A binder for this site on an Hpt domain-containing protein from Rhodobacterales faced a mixed chemical problem. The surface is mostly helical, with greasy methionines and valines lying beside charged arginines and aspartates. Covering the greasy groups is generally favorable, but stripping water from the charged ones is costly unless they find new partners.

Every structure and outcome here was computed, so statements about binding are predictions, not measurements.

Target sequence: MIDWDRVTRLRDDVGEDAFAEVKDMFVVETERVLSQFAAGGSGQWEEDFHSLKSSALNMGFEEVARLCQDAELRARTGAAGPADAAAVTASFKASMAAFEQGLAP

Starting nanobody: QVQLVETGGGLVQPGGSLRLSCTASGFTFYIAIENWVRQAPGKGLEWLSGIRFANGNTYYVDSVKGRFTISRDNAKNTLYLQMNSLQPDDTAVYFCAREYEFLGRPIKTYWGQGTQVTVSS

In silico complex, binder last:
């Protein structure tokens, strides 16, 4: 669900203050895109899943990234839709809970 | 924290070549962009070239395209700038800089101390 080695490396590289900023930006942007999914999508499924995949990889959300990769591939053939969006949303919520628990020292 | 150390500067005749190195002491993370920037005497900073760690894409300011080549050795955690056809106007202190960027926004930038390049007869 979470790649904690990647999270730790990001945190060490940028420092605590910058890591907190990156975390906040990731959450805000991800929730923005998930809101668009709940409203029927932006009309740009492939681009949205690609963007979420990239930011999720950077934040160590490996399950979210995998689901986004699968959905991106389906979007290239027009096969992506609400089921993909729902799977990513559910994974993000579960991953976020695990992430917050694991950030404690 | 990341520490950057530049080497390879020196005195060279016009038309000559130098290779600058920038060795990082910290881990290079996926969102890093590594850059070469120079400052000529009495002038501001001029960005020259960058390489995105994640995909290896390279970028150059027009004035150095074809003369300068940015590259990276991942095993040595070292950034390079190969400079050919050097001219007196290339005389400057050359800095490497590592920028962490997320969702199009700069988050953190680390700077080296710089290495002097002098192009003179």
């Amino acid at each position: 669900m979470i790649d904690w080695d990647r999270v730790t490396r990001l945190r060490d590289d940028v420092g605590e203050d910058a890591f907190a900023e990156v975390k906040d930006m990731f959450v805000v942007e991800t929730e923005r895109v998930l809101s668009q999914f709940a409203a029927g999508g932006s009309g740009q499924w492939e681009e949205d899943f690609h963007s979420l995949k990239s930011s999720a990889l950077n934040m160590g959300f490996e399950e979210v990234a995998r689901l986004c990769q699968d959905a991106e591939l389906r979007a290239r053939t027009g096969a992506a839709g609400p089921a993909d969006a729902a799977a990513v949303t559910a994974s993000f919520k579960a991953s976020m809970a695990a992430f917050e628990q694991g950030l404690a020292p | 924290q990341v520490q950057l150390v530049e080497t390879g500067g020196g005195l060279v005749q016009p038309g000559g070549s130098l290779r600058l190195s920038c060795t990082a002491s910290g881990f290079t993370f996926y969102i890093a962009i590594e850059n070469w920037v120079r400052q000529a005497p009495g002038k501001g900073l001029e960005w020259l070239s960058g390489i995105r760690f994640a995909n290896g894409n390279t970028y150059y300011v027009d004035s150095v395209k074809g003369r300068f080549t940015i590259s990276r050795d991942n095993a040595k955690n070292t950034l390079y700038l190969q400079m050919n056809s050097l001219q007196p106007d290339d005389t400057a202190v050359y800095f490497c800089a590592r920028e962490y960027e997320f969702l199009g926004r700069p988050i953190k930038t680390y700077w080296g101390q710089g290495t002097q390049v002098t192009v003179s007869s």

Numbering runs sequentially along each chain and follows no antibody scheme. The nanobody initially set CDR1 against target Arg6, Arg9, Leu10 and Asn58, while CDR3 reached from Asp13 to the patch around Met25. Each mutant was compared with the parent sequence, meaning the best design up to that point.

## Mutant 1: positions 27 and 107

Phe27 to Lys and Ile107 to Leu replaced a ring lying against target Arg9 and a CDR3 side chain touching target Ala18 and Val22. The result was a predicted loss. No reliable binding pose emerged, and neither mutation could be singled out.

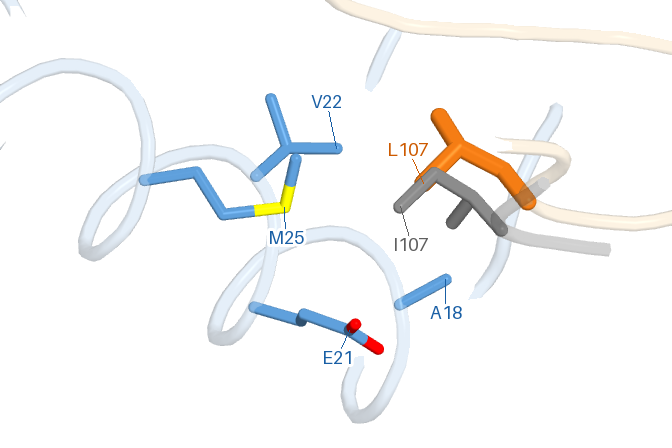
Ile107 to Leu, with the old side chain gray, the new one orange, and target Ala18, Glu21, Val22 and Met25 blue. Dashes in these pictures mark polar contacts in a single prediction; the text goes by what most predictions agree on, which may be fewer bonds.

## Mutant 2: position 28

Thr28 to Val changed a CDR1 residue that had no consistent target contact. The calculation disfavored it. The complex was too uncertain to show why exchanging a hydroxyl for a methyl mattered.

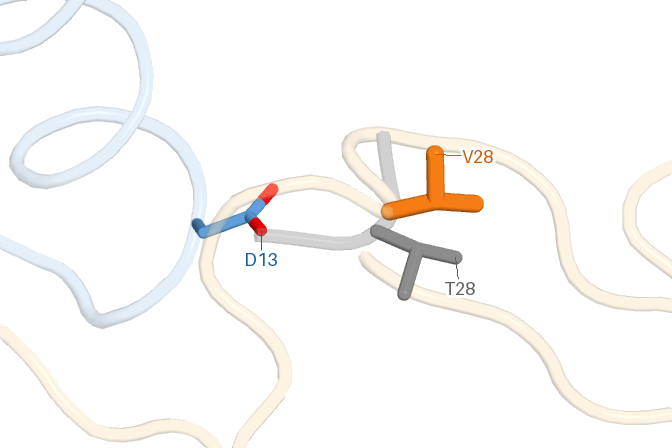
Thr28 to Val near target Asp13, with the mutant overlaid on the parent's pose.

## Mutant 3: positions 31 and 102

Ile31 to Val shortened a CDR1 contact with target Asn58. Alongside it, Phe102 to Tyr added a hydroxyl to the CDR3 ring nestled among target Val22, Met25, Phe26, Asn58 and Met59. The modelled interface deteriorated. Lost packing or an awkwardly buried hydroxyl could have been responsible, but there was no dependable pose to inspect.

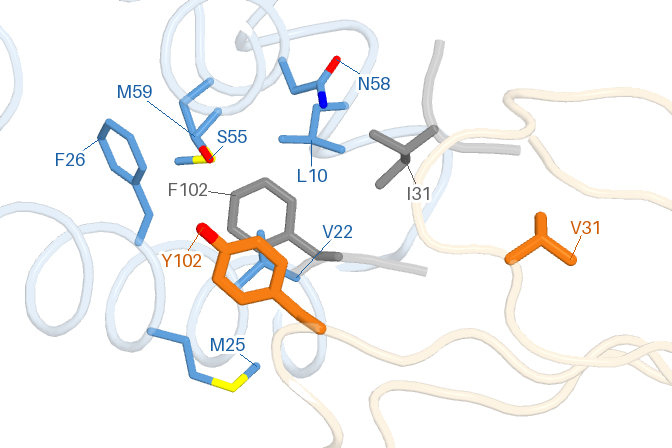
Phe102 to Tyr and Ile31 to Val, with target residues including Leu10, Phe26 and Asn58.

## Mutant 4: positions 27 and 30

Phe27 to Lys was paired with Tyr30 to Asp. The first ring rested on target Arg9, while the second only grazed target Arg6 and Asn58. A large predicted gain followed, and both mutations entered the parent sequence.

Asp30 formed a salt bridge with target Arg6, and Lys27 brushed target Asp13, although binder Phe29 and Ile107 lost contact with target Asn58 and Ala18, respectively. Charge pairing plausibly helped, but the credit belonged to the two mutations together.

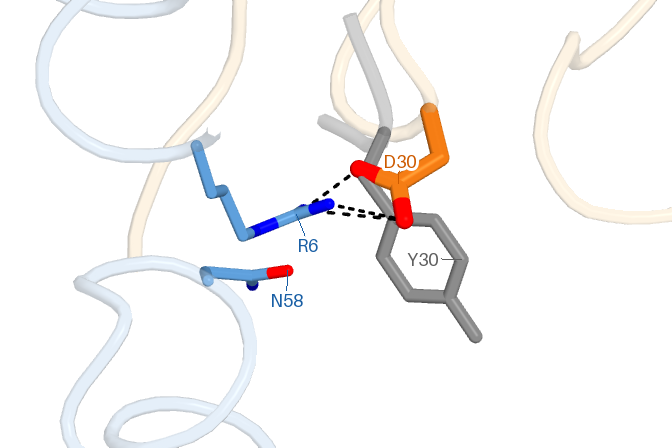
Tyr30 to Asp beside target Arg6 and Asn58.

## Mutant 5: position 28

Thr28 to Val was tried on the new parent sequence, where the threonine still lacked a regular partner. The modelled interface improved, and Val28 was kept.

Valine settled against target Arg9, Leu10 and Asp13, while binder Phe29 left the first two. The backbones of Lys27 and Val28 both hydrogen-bonded to target Asp13. The same mutation had been disfavored earlier, so the neighboring changes had probably repositioned the loop to accommodate it.

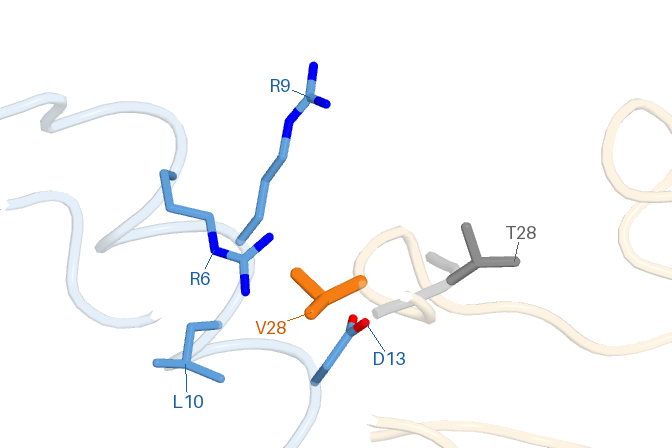
Thr28 to Val among target Arg6, Arg9, Leu10 and Asp13, with the old binder overlaid on the new pose.

## Mutant 6: positions 27 and 100

Lys27 to Arg came with Tyr100 to Ile. The lysine touched target Arg9 and Asp13, and the CDR3 tyrosine lay against target Asp13 and Val14, hydrogen-bonding to the aspartate. The calculation strongly disfavored the pair and found no convincing pose. Losing the tyrosine's ring and hydroxyl seemed the likelier cause, since arginine preserved the charge at 27.

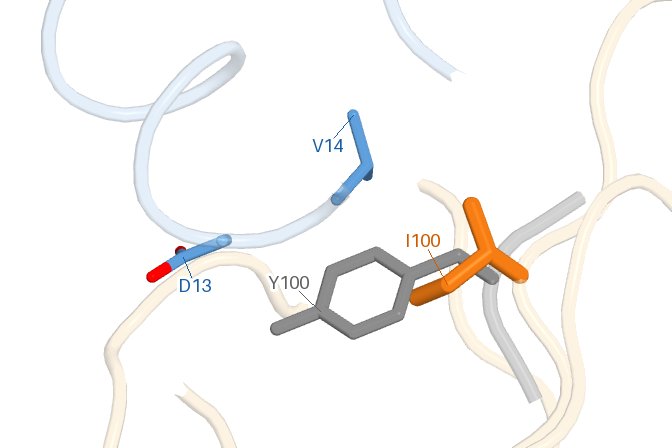
Tyr100 to Ile beside target Asp13 and Val14.

## Mutant 7: position 27

Lys27 to Phe restored the original ring where lysine leaned on target Arg9 and bonded through its backbone to Asp13. This brought a predicted loss. Phenylalanine kept both contacts, so lysine's advantage may have come from its positive charge near the target's aspartates.

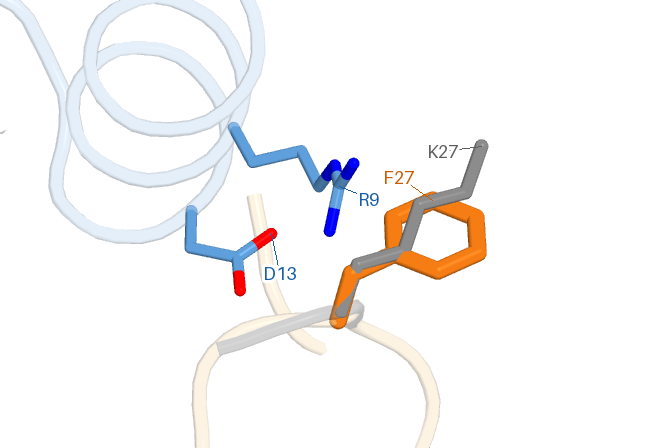
Lys27 to Phe beside target Arg9 and Asp13.

## Mutant 8: positions 27 and 28

Lys27 to Tyr and Val28 to Glu altered the stretch covering target Arg9, Leu10 and Asp13. The combination was disfavored by the calculation. Tyr27 retained the lysine's contacts, but Glu28 held none, perhaps because a carboxylate suited neither the target's leucine nor its aspartate.

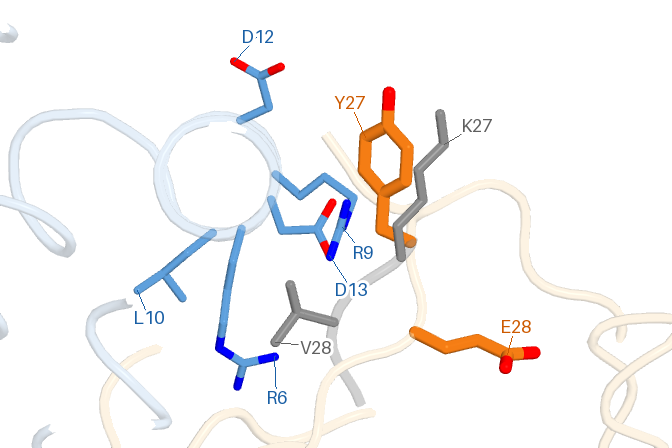
Val28 to Glu and Lys27 to Tyr, with target residues including Arg9, Leu10 and Asp13.

## Mutant 9: position 31

Ile31 to Ser put a small polar group where isoleucine met target Asn58. The modelled interface deteriorated sharply. Ser31 hydrogen-bonded to that asparagine, and CDR3 gained hydrogen bonds too, but the Asp30 salt bridge and much of Val28's packing vanished. Isoleucine's bulk may have held CDR1 in place.

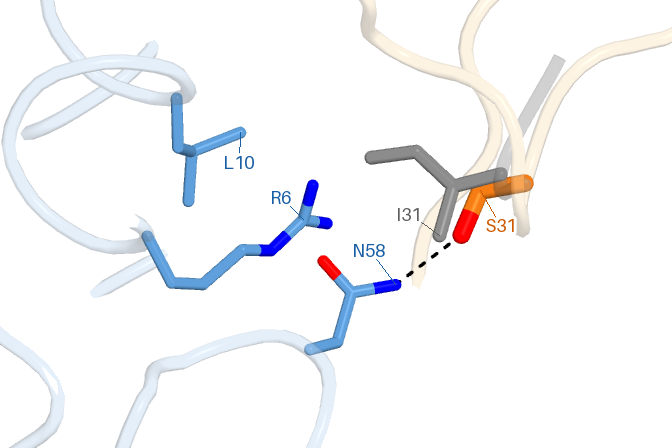
Ile31 to Ser near target Arg6, Leu10 and Asn58.

## Mutant 10: positions 102 and 110

Phe102 to Tyr added a hydroxyl in the target's greasy patch, while Tyr110 to Phe removed one from a residue bonded to the backbone of target Asp13. Together they gave a predicted loss.

Tyr102 bonded to the backbone of target Ser55 but lost Met59, and Phe110 touched target Val14. A salt bridge from binder Arg105 to target Glu21 also disappeared. The new hydrogen bond apparently did not repay these losses.

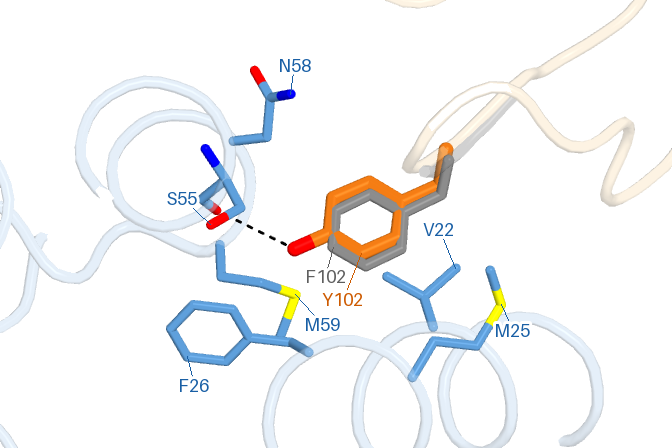
Phe102 to Tyr, with target residues including Phe26, Ser55 and Met59.

## Mutant 11: position 106

Pro106 to Ile changed a CDR3 residue with no lasting hold on the target. The calculation favored it, and it joined the parent sequence. Ile106 found no partner either, so contacts did not explain the gain. Removing proline's backbone constraint may have let the loop relax.

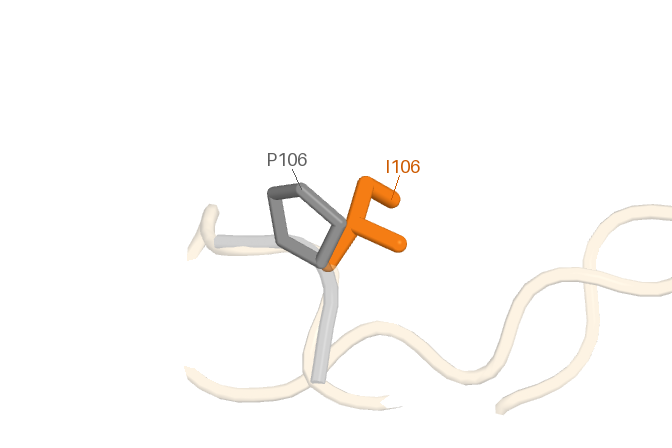
Pro106 to Ile, with no target residue close enough to draw.

## Mutant 12: positions 31 and 108

Ile31 to Phe enlarged a residue now only skimming target Arg6, Leu10 and Asn58, and Lys108 to Ser shortened one grazing target Val14. The predicted loss was large, with no trustworthy pose. A ring might have crowded CDR1, though the serine's contribution was unknown.

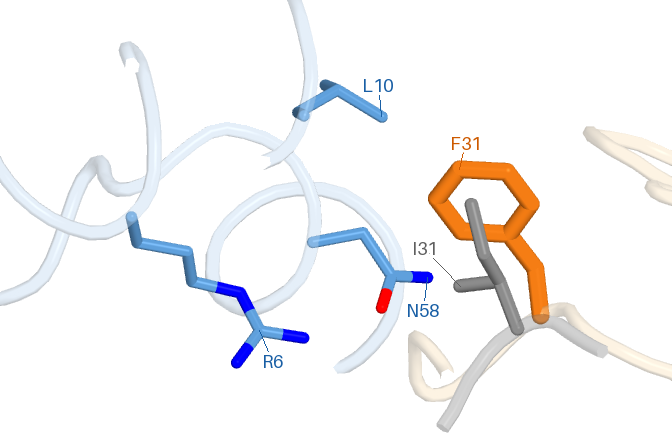
Ile31 to Phe near target Arg6, Leu10 and Asn58.

## Mutant 13: positions 31 and 110

Ile31 to Val trimmed the same lightly contacting side chain, while Tyr110 to Asn replaced the residue bonded to target Asp13's backbone. The modelled interface deteriorated markedly. Val31 only brushed target Asn58, Asn110 had no stable contact, and binder Gln1 and Lys27 lost their hydrogen bonds to the target.

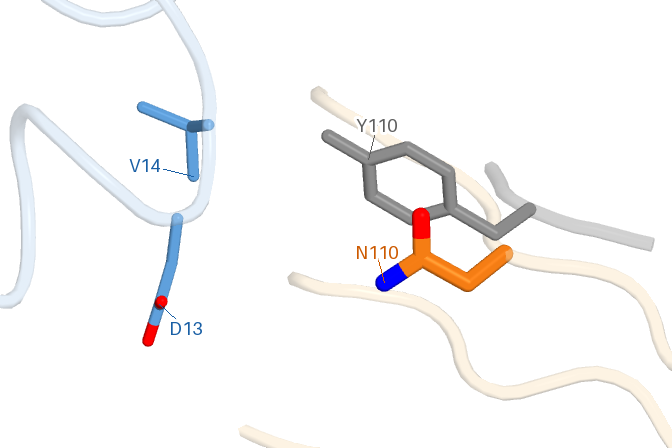
Tyr110 to Asn near target Asp13 and Val14.

## Mutant 14: position 110

Tyr110 to Asn was then made alone, at the same contact with target Asp13. The prediction was essentially unchanged, and the parent sequence stayed. Asn110 scarcely reached the aspartate, so the tyrosine's hydrogen bond looked dispensable. That implicated Val31, alone or in combination, in the previous loss.

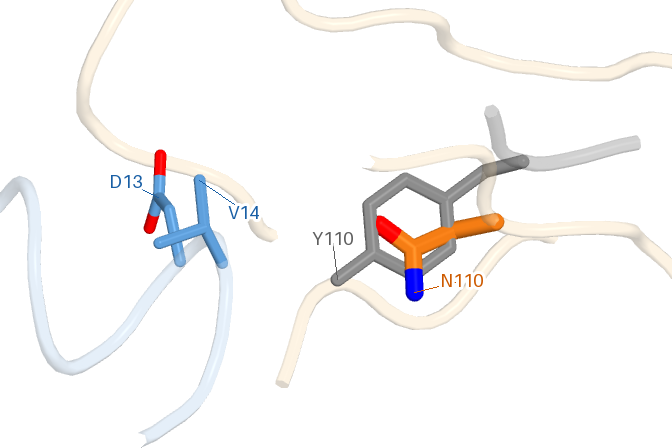
Tyr110 to Asn beside target Asp13 and Val14.

## Mutant 15: positions 53 and 107

Phe53 to Leu changed a CDR2 residue without a steady partner, and Ile107 to Val shortened one touching target Val22. The pair produced a predicted gain and was carried forward. Leu53 stayed off the interface, while Val107 reached both Val22 and Met25 of the target. A snugger CDR3 fit was plausible, but neither mutation was tested alone.

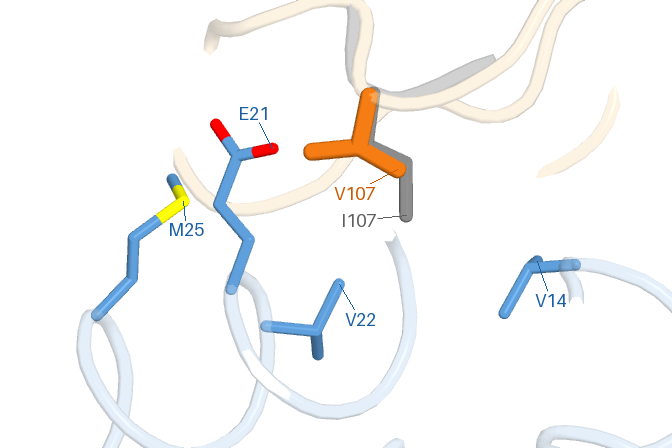
Ile107 to Val among target Val14, Glu21, Val22 and Met25.

## Mutant 16: positions 28 and 109

Val28 to Glu replaced the contact with target Arg9, Leu10 and Asp13, and Thr109 to Arg changed an unengaged CDR3 residue. The calculation disfavored this mutant. Glu28 merely grazed target Arg9, Arg109 remained unengaged, and binder Phe29 moved onto target Arg6, Arg9 and Leu10. Glutamate again seemed a poor substitute for compact nonpolar packing.

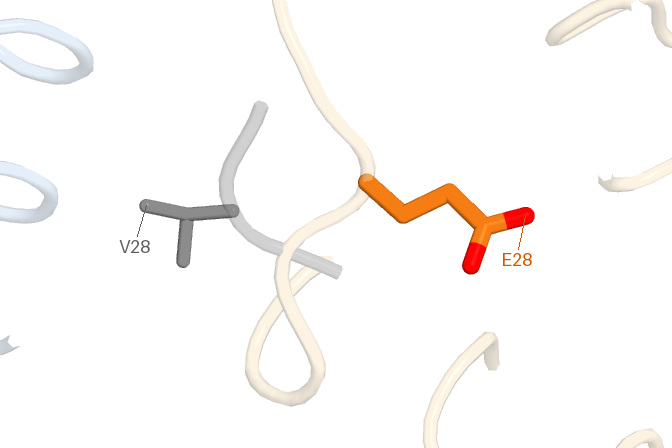
Val28 to Glu, with the old binder overlaid on the new pose and no target residue close enough to draw.

## Mutant 17: position 100

Tyr100 to Lys placed a positive charge where the ring covered target Asp13 and Val14 and bonded to the aspartate. A large predicted loss resulted, without a credible pose. As with isoleucine here, the likely problem was losing a flat packing surface and a precisely placed hydroxyl.

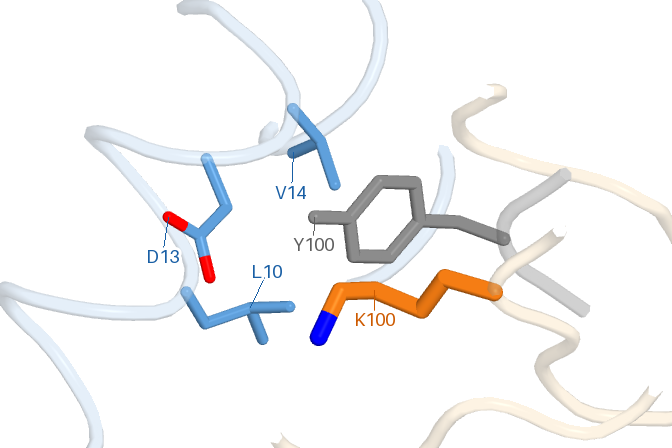
Tyr100 to Lys near target Leu10, Asp13 and Val14.

## Mutant 18: position 110

Tyr110 to Lys replaced another ring that touched and hydrogen-bonded to target Asp13. The modelled interface fared about the same, so tyrosine was retained. Lys110 made no persistent contact, but the binder's first two residues gained contacts along target Asp13 to Gly15, possibly compensating.

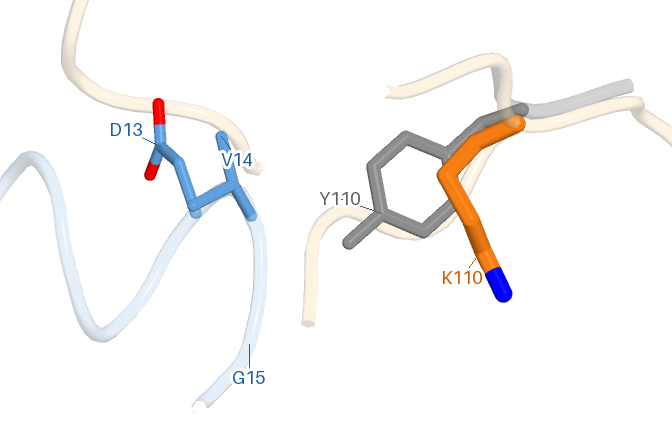
Tyr110 to Lys near target Asp13, Val14 and Gly15.

## Mutant 19: position 102

Phe102 to Val shrank the side chain surrounded by target Val22, Met25, Phe26, Ser55, Asn58 and Met59. It was heavily disfavored by the calculation. Valine reached only target Val22, and binder Lys27 and Val28 lost contacts too, suggesting that the ring had anchored the whole pose.

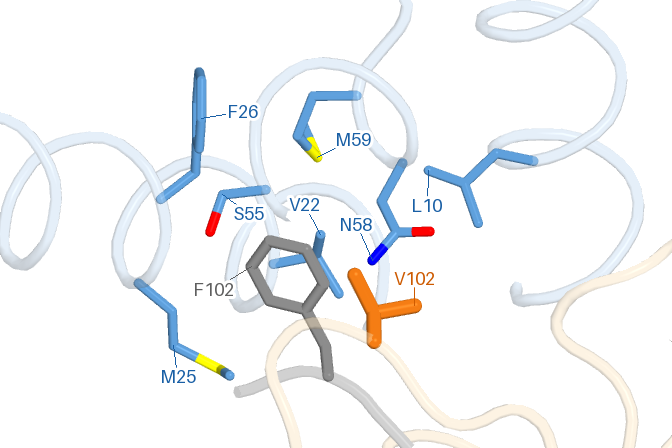
Phe102 to Val, with target residues including Val22, Met25, Phe26 and Met59.

## What the predictions favor

The best design was mutant 15, a large predicted gain over the start with a confidently modelled interface. It carried Lys27, Val28, Asp30, Leu53, Ile106 and Val107.

Final sequence: QVQLVETGGGLVQPGGSLRLSCTASGKVFDIAIENWVRQAPGKGLEWLSGIRLANGNTYYVDSVKGRFTISRDNAKNTLYLQMNSLQPDDTAVYFCAREYEFLGRIVKTYWGQGTQVTVSS

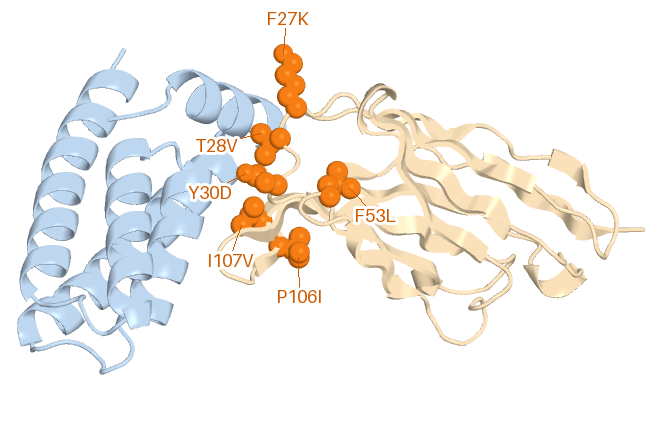
The final complex, with the target pale blue, the binder pale orange and side chains that differ from the start as orange spheres.

In CDR3, the predictions favored two aromatic anchors: Phe102 in the target's hydrophobic patch and Tyr100 against target Asp13 and Val14. Binder Leu103, Arg105 and Val107 added packing around target Met25. Position 110 tolerated polar replacements, and isoleucine was preferred to proline at 106 despite making no steady contact.

In CDR1, they favored lysine over a ring at 27, Asp30 facing target Arg6 and, with those two in place, a compact nonpolar Val28. Isoleucine remained the best residue tried at 31. The changes to avoid, by these calculations, were shrinking Phe102, replacing Tyr100 and putting serine at 31. Glutamate at 28, tyrosine at 102 and the other replacements at 31 also looked unfavorable, although they were only tested alongside a second mutation.